Substitutions in a minibinder against ribosomal protein uS15

The target is bacterial uS15, an RNA-binding protein of the small ribosomal subunit. Its site is a largely helical surface where a tyrosine and several aliphatic side chains lie among arginines and lysines. All structures and outcomes described here are computed, and none has been measured.

Target sequence: MVMTAAQKSQVIEEHKKHEGDTGSPEVQVALLTARIEYLTGHFKTHTKDYHSRTGLLKLVGQRRKLLNYLKKVDVQRYRDLIAKLGIRK

Starting binder, 89 residues: HLSKEERKRLKDALDEILKGIFKIALKAADADGDGVFERATALFVKYVAVDGGEPDQADVDEGRKDLDELIKAFEEHLEEEAAAEALNQ

Folding the sequences together gives this model.
């Protein structure tokens, strides 16, 4: 995982619901999505790193739980987030 | 007592099985296939462990069978979603 502090701050800034927001479902999903995208690119050049692929599936599972939660409590926030991130079309 | 050539062939076959399982896991995550995603993830973990040892032909045969069943389960999930969508008109 090579996401830098600057990269994390950029993701938080783009998805925060208010100043100081570092824990909302939107921020957490966005951070997981960035990590998933990085690991997906990693596997294009490291095709036999199966332990890292297990980790990727764990991240995907965590993101699915947060997205399902968000959809349950606020469908419009869910729809806005998946459109913004280009996931779960 | 397997030769080096036979071990490589079996590992290569298992690699292809792992790629197939991983692909289904990602597709199921995108298709709201929670049950299929969980099953695919469990199978991936199982066959990563098998790959880390010295797999034999029986391991590869079982892996191929498990992958075929997973594909069928995913196809059934997609058919169920399509049928449910048609009923919501």
């Amino acid at each position: 995982m090579v996401m830098t502090a600057a990269q994390k701050s950029q993701v938080i800034e783009e998805h925060k619901k208010h100043e100081g927001d570092t824990g909302s479902p939107e921020v957490q999903v966005a951070l997981l999505t960035a990590r998933i995208e990085y690991l997906t690119g990693h596997f294009k050049t490291h095709t036999k790193d199966y332990h890292s692929r297990t980790g990727l599936l764990k991240l995907v599972g965590q993101r699915r739980k947060l997205l399902n939660y968000l959809k349950k409590v606020d469908v419009q926030r869910y729809r806005d987030l998946i459109a913004k991130l280009g996931i779960r079309k | 007592h397997l030769s080096k050539e036979e071990r490589k062939r079996l590992k290569d076959a298992l690699d292809e099985i792992l790629k197939g399982i991983f692909k289904i896991a990602l597709k199921a995550a995108d298709a709201d296939g929670d049950g299929v995603f969980e099953r695919a993830t469990a199978l991936f973990v199982k066959y990563v462990a098998v790959d880390g040892g010295e797999p034999d032909q029986a391991d590869v045969d079982e892996g191929r069978k498990d992958l075929d069943e997973l594909i069928k389960a995913f196809e059934e999930h997609l058919e169920e979603e399509a049928a449910a969508e048609a009923l919501n008109q």

Initially, binder Phe22, Phe37 and Phe44 gather around target Leu57, while binder aspartates pair with target Lys48, Arg64 and Arg88. Each mutant is compared with the baseline, the best design up to that point.

Between the baseline and the F44L mutant, the predicted better binder is the baseline, by a wide margin. Phe44, in the binder's second helix, rests against target Tyr50, Arg53, Thr54 and Leu57, whereas the mutant cannot be placed reliably on the target. Leucine is also hydrophobic, but probably lacks the breadth to cover these residues.

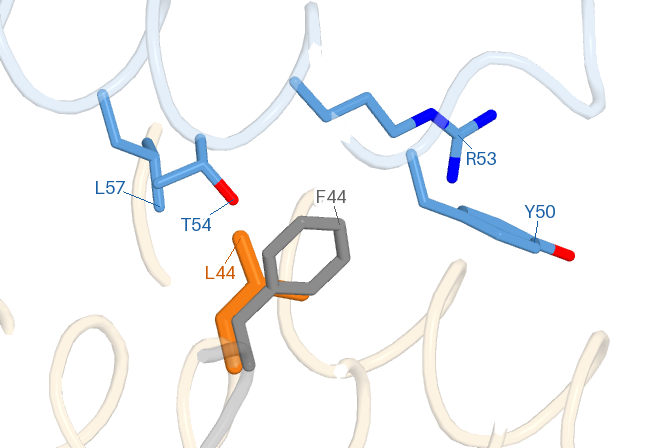
F44L beside target Tyr50, Arg53, Thr54 and Leu57, with the old side chain gray, the new one orange and target residues blue. These views use one predicted model apiece and draw its polar contacts as dashes; the description keeps to bonds found in a majority of the models.

Together, F22Y, D30F and F44M reduce predicted binding. In the binder's first helix, Phe22 lies against target Arg53, Leu56 and Leu57, and Asp30 only grazes target Arg88. The mutant's placement is uncertain, so its contacts cannot be read. Losing the ring at binder position 44 may matter again, but any of the three substitutions could contribute.

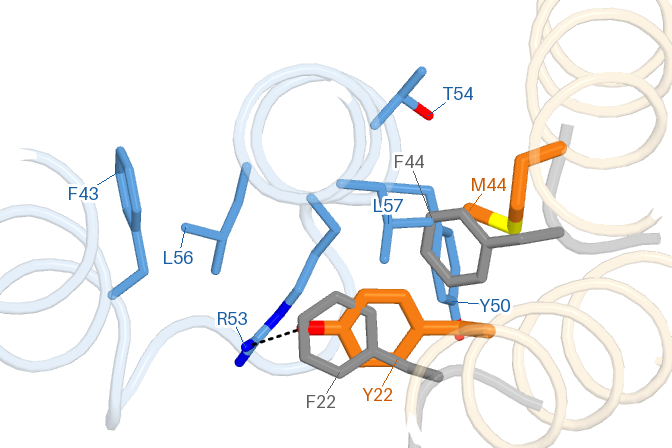
F22Y and F44M with target Tyr50, Arg53, Leu56, Leu57 and nearby residues.

D32E is a predicted improvement and becomes the baseline. In the loop after the binder's first helix, Asp32 forms a salt bridge with target Arg88. Glutamate keeps it and adds another with target Lys71, although binder Asp34 stops packing against target Arg64. The extra methylene plausibly lets one carboxylate reach both positive charges.

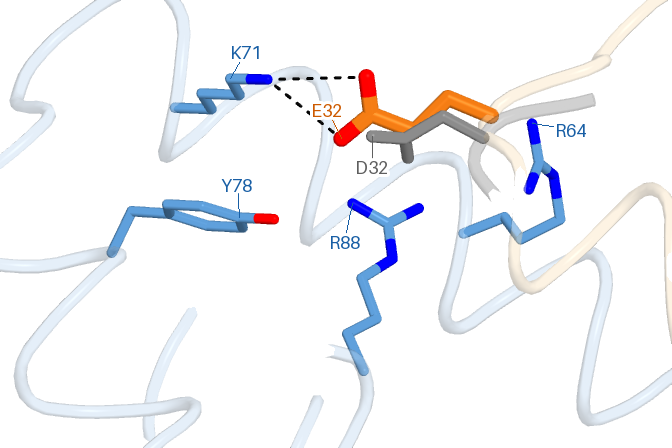
D32E with target Arg64, Lys71, Tyr78 and Arg88.

Neither the baseline nor the mutant carrying E32D, G35E and D66E is predicted to bind appreciably better, so the baseline stays. The restored Asp32 pairs with target Arg64 instead of Lys71 and Arg88, while binder positions 35 and 66 make no lasting target contact before or after. The new pairing may compensate, which cautions against treating glutamate's length as indispensable.

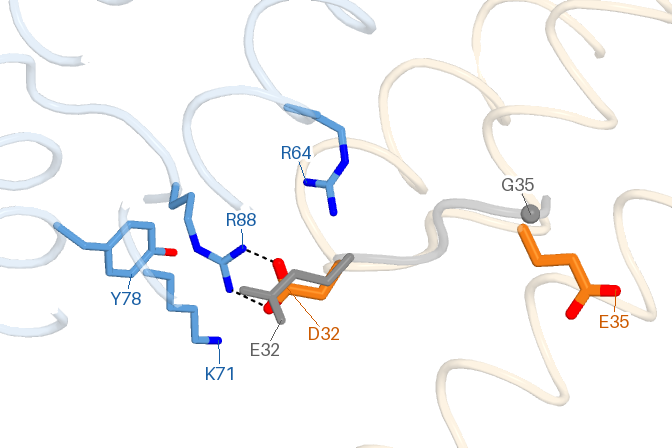
E32D and G35E with target Arg64, Lys71, Tyr78 and Arg88.

D51Y boosts predicted binding and is carried forward. Asp51, in the binder's second helix, only brushes target Tyr50 in the baseline, whereas tyrosine packs against it, presumably offering a better surface for an aromatic neighbour. Distant gains may also help: binder Glu32 hydrogen-bonds to target Tyr78, and target Arg64 gains packing from binder Asp34 and a salt bridge with binder Glu38.

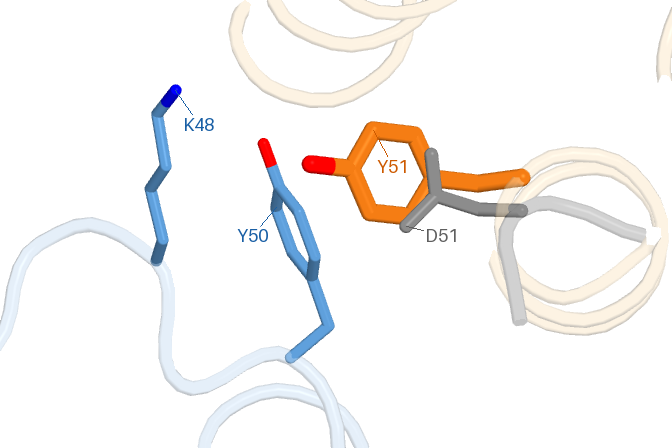
D51Y with target Lys48 and Tyr50.

A25F is a predicted step back from the baseline. Ala25, in the binder's first helix, touches target Leu57, and phenylalanine reaches Val60 as well. The nearby binder backbone gains hydrogen bonds to target Arg64, but binder Glu32 loses target Arg88 and binder Asp34 loses its packing on Arg64. The bulky ring seems to rearrange this region at a cost that outweighs the added contact.

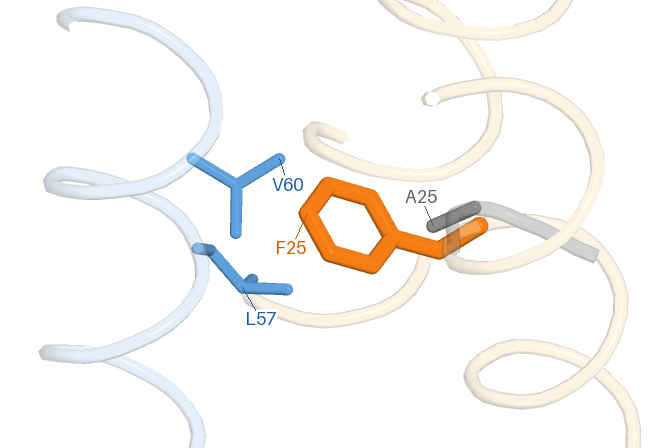
A25F with target Leu57 and Val60.

Comparing T41V with the baseline, the prediction favors neither, and threonine stays. Both side chains sit against target Leu57 from the binder's second helix. Their shapes are similar, and the hydroxyl apparently contributes little.

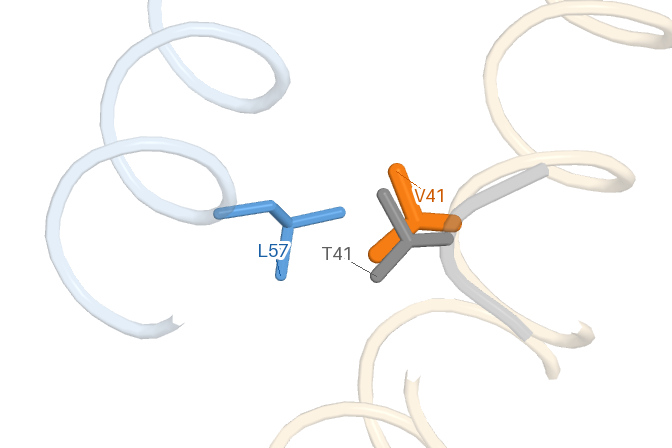
T41V with target Leu57.

Combining A25P, E32F and E38I sharply reduces predicted binding, leaving no dependable model of the complex. Binder Glu32 had engaged target Lys71, Tyr78 and Arg88, and binder Glu38 had paired with target Arg64. Hydrophobic replacements cannot form those salt bridges, and proline may distort the helix where Ala25 meets target Leu57. The individual effects cannot be separated.

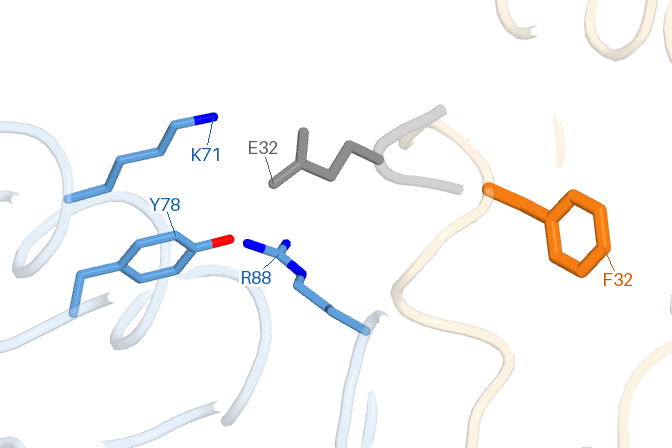
E32F, laid onto the earlier design's pose, with target Lys71, Tyr78 and Arg88.

The mutant with E32W, D34Q and F44L is a large predicted regression, and its position on the target is unresolved. It removes the charges of binder Glu32 and Asp34, the latter having paired with target Arg64 and hydrogen-bonded to target Asn68. Since F44L is very damaging alone, this result says little about the other two substitutions.

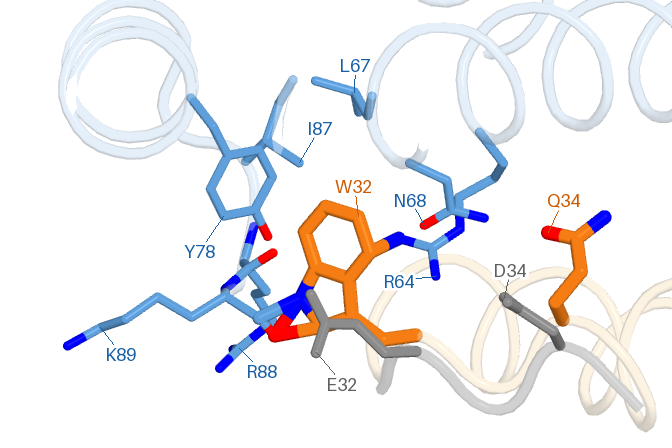
E32W and D34Q with target Arg64, Asn68, Tyr78, Arg88 and nearby residues.

Set against the mutant bearing D15M, A29S and E38Q, the baseline is predicted to bind far better. Binder Asp15 had hydrogen-bonded to target Tyr50, Ala29 had lightly touched target Val60 and Arg88, and Glu38 had paired with target Arg64. No trustworthy binding arrangement emerges for the mutant. Removing two acids opposite a basic surface is a plausible cause, though neither is tested alone.

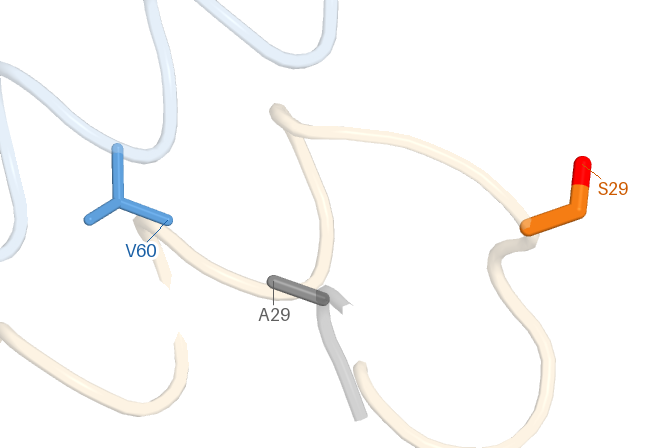
A29S, laid onto the earlier design's pose, with target Val60.

K19M, F22H and T41S together boost predicted binding, and all three enter the baseline. In the binder's first helix, Lys19 has no persistent target contact, but methionine lies against target Arg53 and removes a like charge from its vicinity. His22 gives up phenylalanine's contact with target Leu56, keeps Arg53 and Leu57, and adds hydrogen bonds to the side chain and backbone of Arg53. Ser41 retains only slight contact with target Leu57. Elsewhere, binder Asp15 pairs with target Lys48 and binder Leu26 meets target Leu56, while binder Glu32 loses target Arg88. This comparison alone cannot apportion the gain.

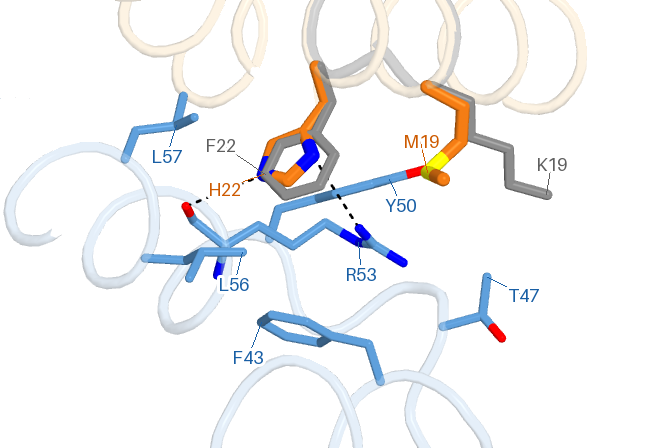
F22H and K19M with target Arg53, Leu56, Leu57 and nearby residues.

The reversion H22F is a predicted setback, so histidine stays. Phenylalanine regains target Leu56 but cannot make the hydrogen bonds to target Arg53, and binder Leu26 loses target Leu56 and Leu57. Because only one residue changes, this supports a real contribution from histidine in this background, probably as a compact ring that both packs and hydrogen-bonds.

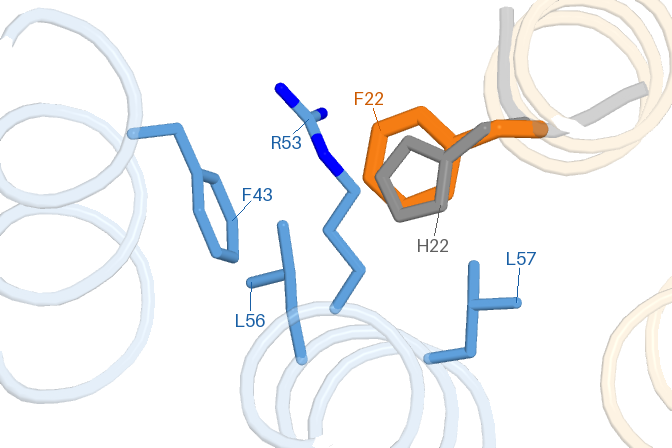
H22F with target Phe43, Arg53, Leu56 and Leu57.

Between the baseline and the mutant with A31E, S41G and F44E, the prediction strongly favors the baseline. Binder position 31 remains without stable target contact, Gly41 loses the light touch on target Leu57, and Glu44 keeps only Leu57 of phenylalanine's four partners. Binder Glu32 regains target Arg88, but binder Asp15 loses target Lys48 and His22 loses its bond to the backbone of target Arg53. A charge replacing the broad ring is the likeliest cause, though glycine may also loosen the helix.

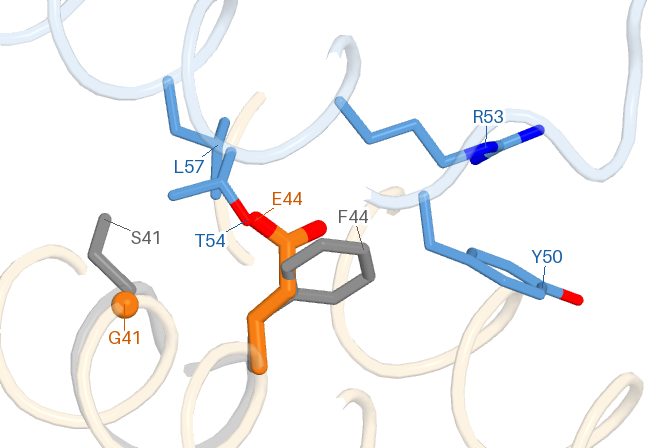
F44E and S41G with target Tyr50, Arg53, Thr54 and Leu57.

E81K does not appreciably alter predicted binding and is not retained. Glu81, in the binder's third helix, forms a salt bridge with the target's terminal Lys89, whereas lysine merely rests against it. Tolerance of a charge reversal suggests that this pair contributes little.

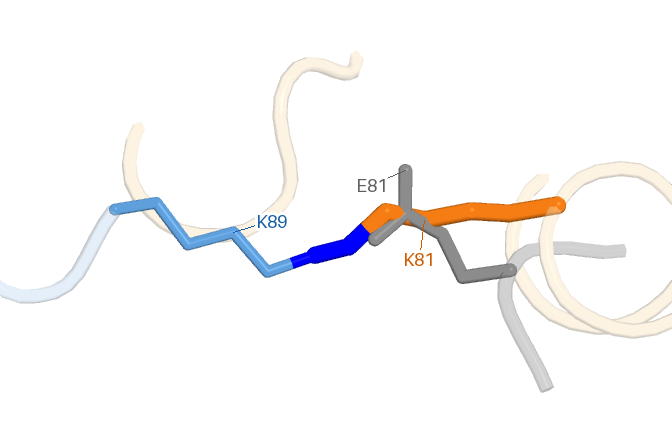
E81K with target Lys89.

K4P brings no predicted change from the baseline, which stays. Neither residue holds a target contact from this position near the start of the binder's first helix, where proline is generally easier to accommodate. Binder Glu32 loses its packing against target Lys89 without evident cost.

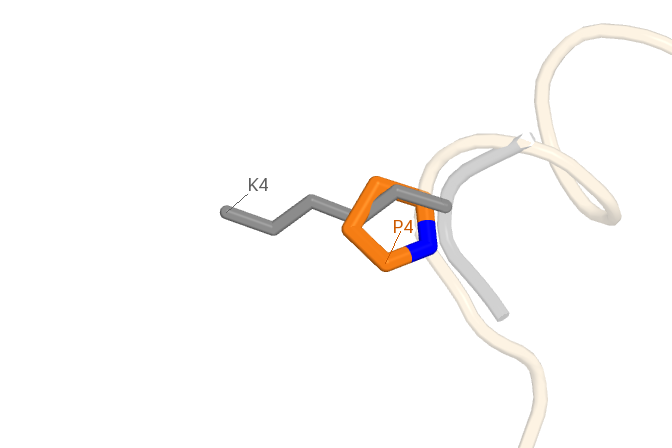
K4P, with no target residue close enough to be drawn.

Of the baseline and K23S, neither is the better predicted binder, and lysine stays. Although it follows His22 in the binder's first helix, position 23 engages the target with neither side chain. The contact between binder Glu32 and target Lys89 again disappears, apparently harmlessly.

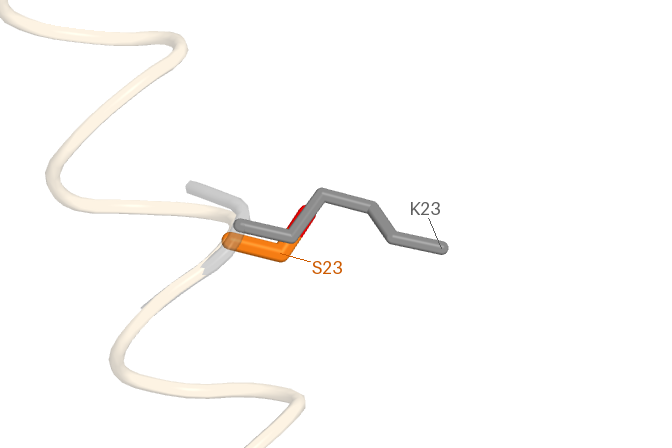
K23S, with no target residue near enough to be shown.

The best design overall carries K19M, F22H, D32E, T41S and D51Y. It is predicted to bind far better than the starting binder, with a confidently modelled interface.

Final sequence: HLSKEERKRLKDALDEILMGIHKIALKAADAEGDGVFERASALFVKYVAVYGGEPDQADVDEGRKDLDELIKAFEEHLEEEAAAEALNQ

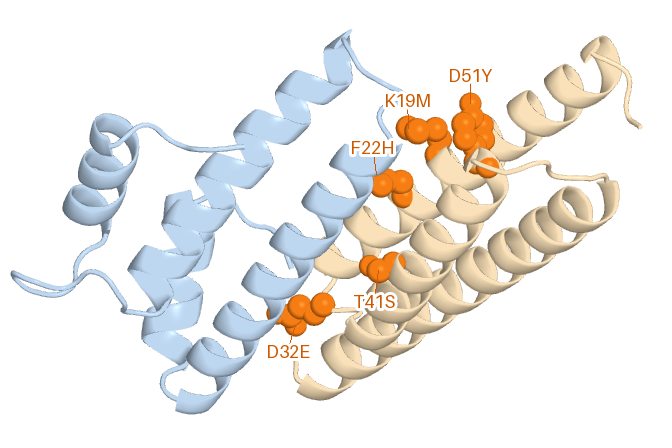
The final complex, target pale blue and binder pale orange, with side chains that differ from the start as orange spheres.

For this target, the predictions favor a hydrophobic centre around its Leu57, supplied by binder Ala25, Leu26, Phe37 and especially Phe44, whose ring also spans target Tyr50, Arg53 and Thr54. Target Tyr50 is best met by tyrosine at binder position 51, alongside Leu18 and Val48. Target Arg53 favors the hydrogen-bonding histidine at binder position 22, with Met19 beside it, although methionine's own contribution is not isolated.

Around this centre, the predictions favor acids facing the basic rim: binder Asp15 at target Lys48, Glu32 at target Lys71 and Tyr78, and Asp34 at target Arg64 and Asn68. They argue against replacing Phe44 with a non-aromatic residue or placing a bulky ring at binder position 25 and, less certainly because those substitutions come in groups, against neutralizing the rim-facing acids. Binder positions 4, 23 and 81 tolerate the substitutions tried, and position 41 accepts valine as readily as threonine.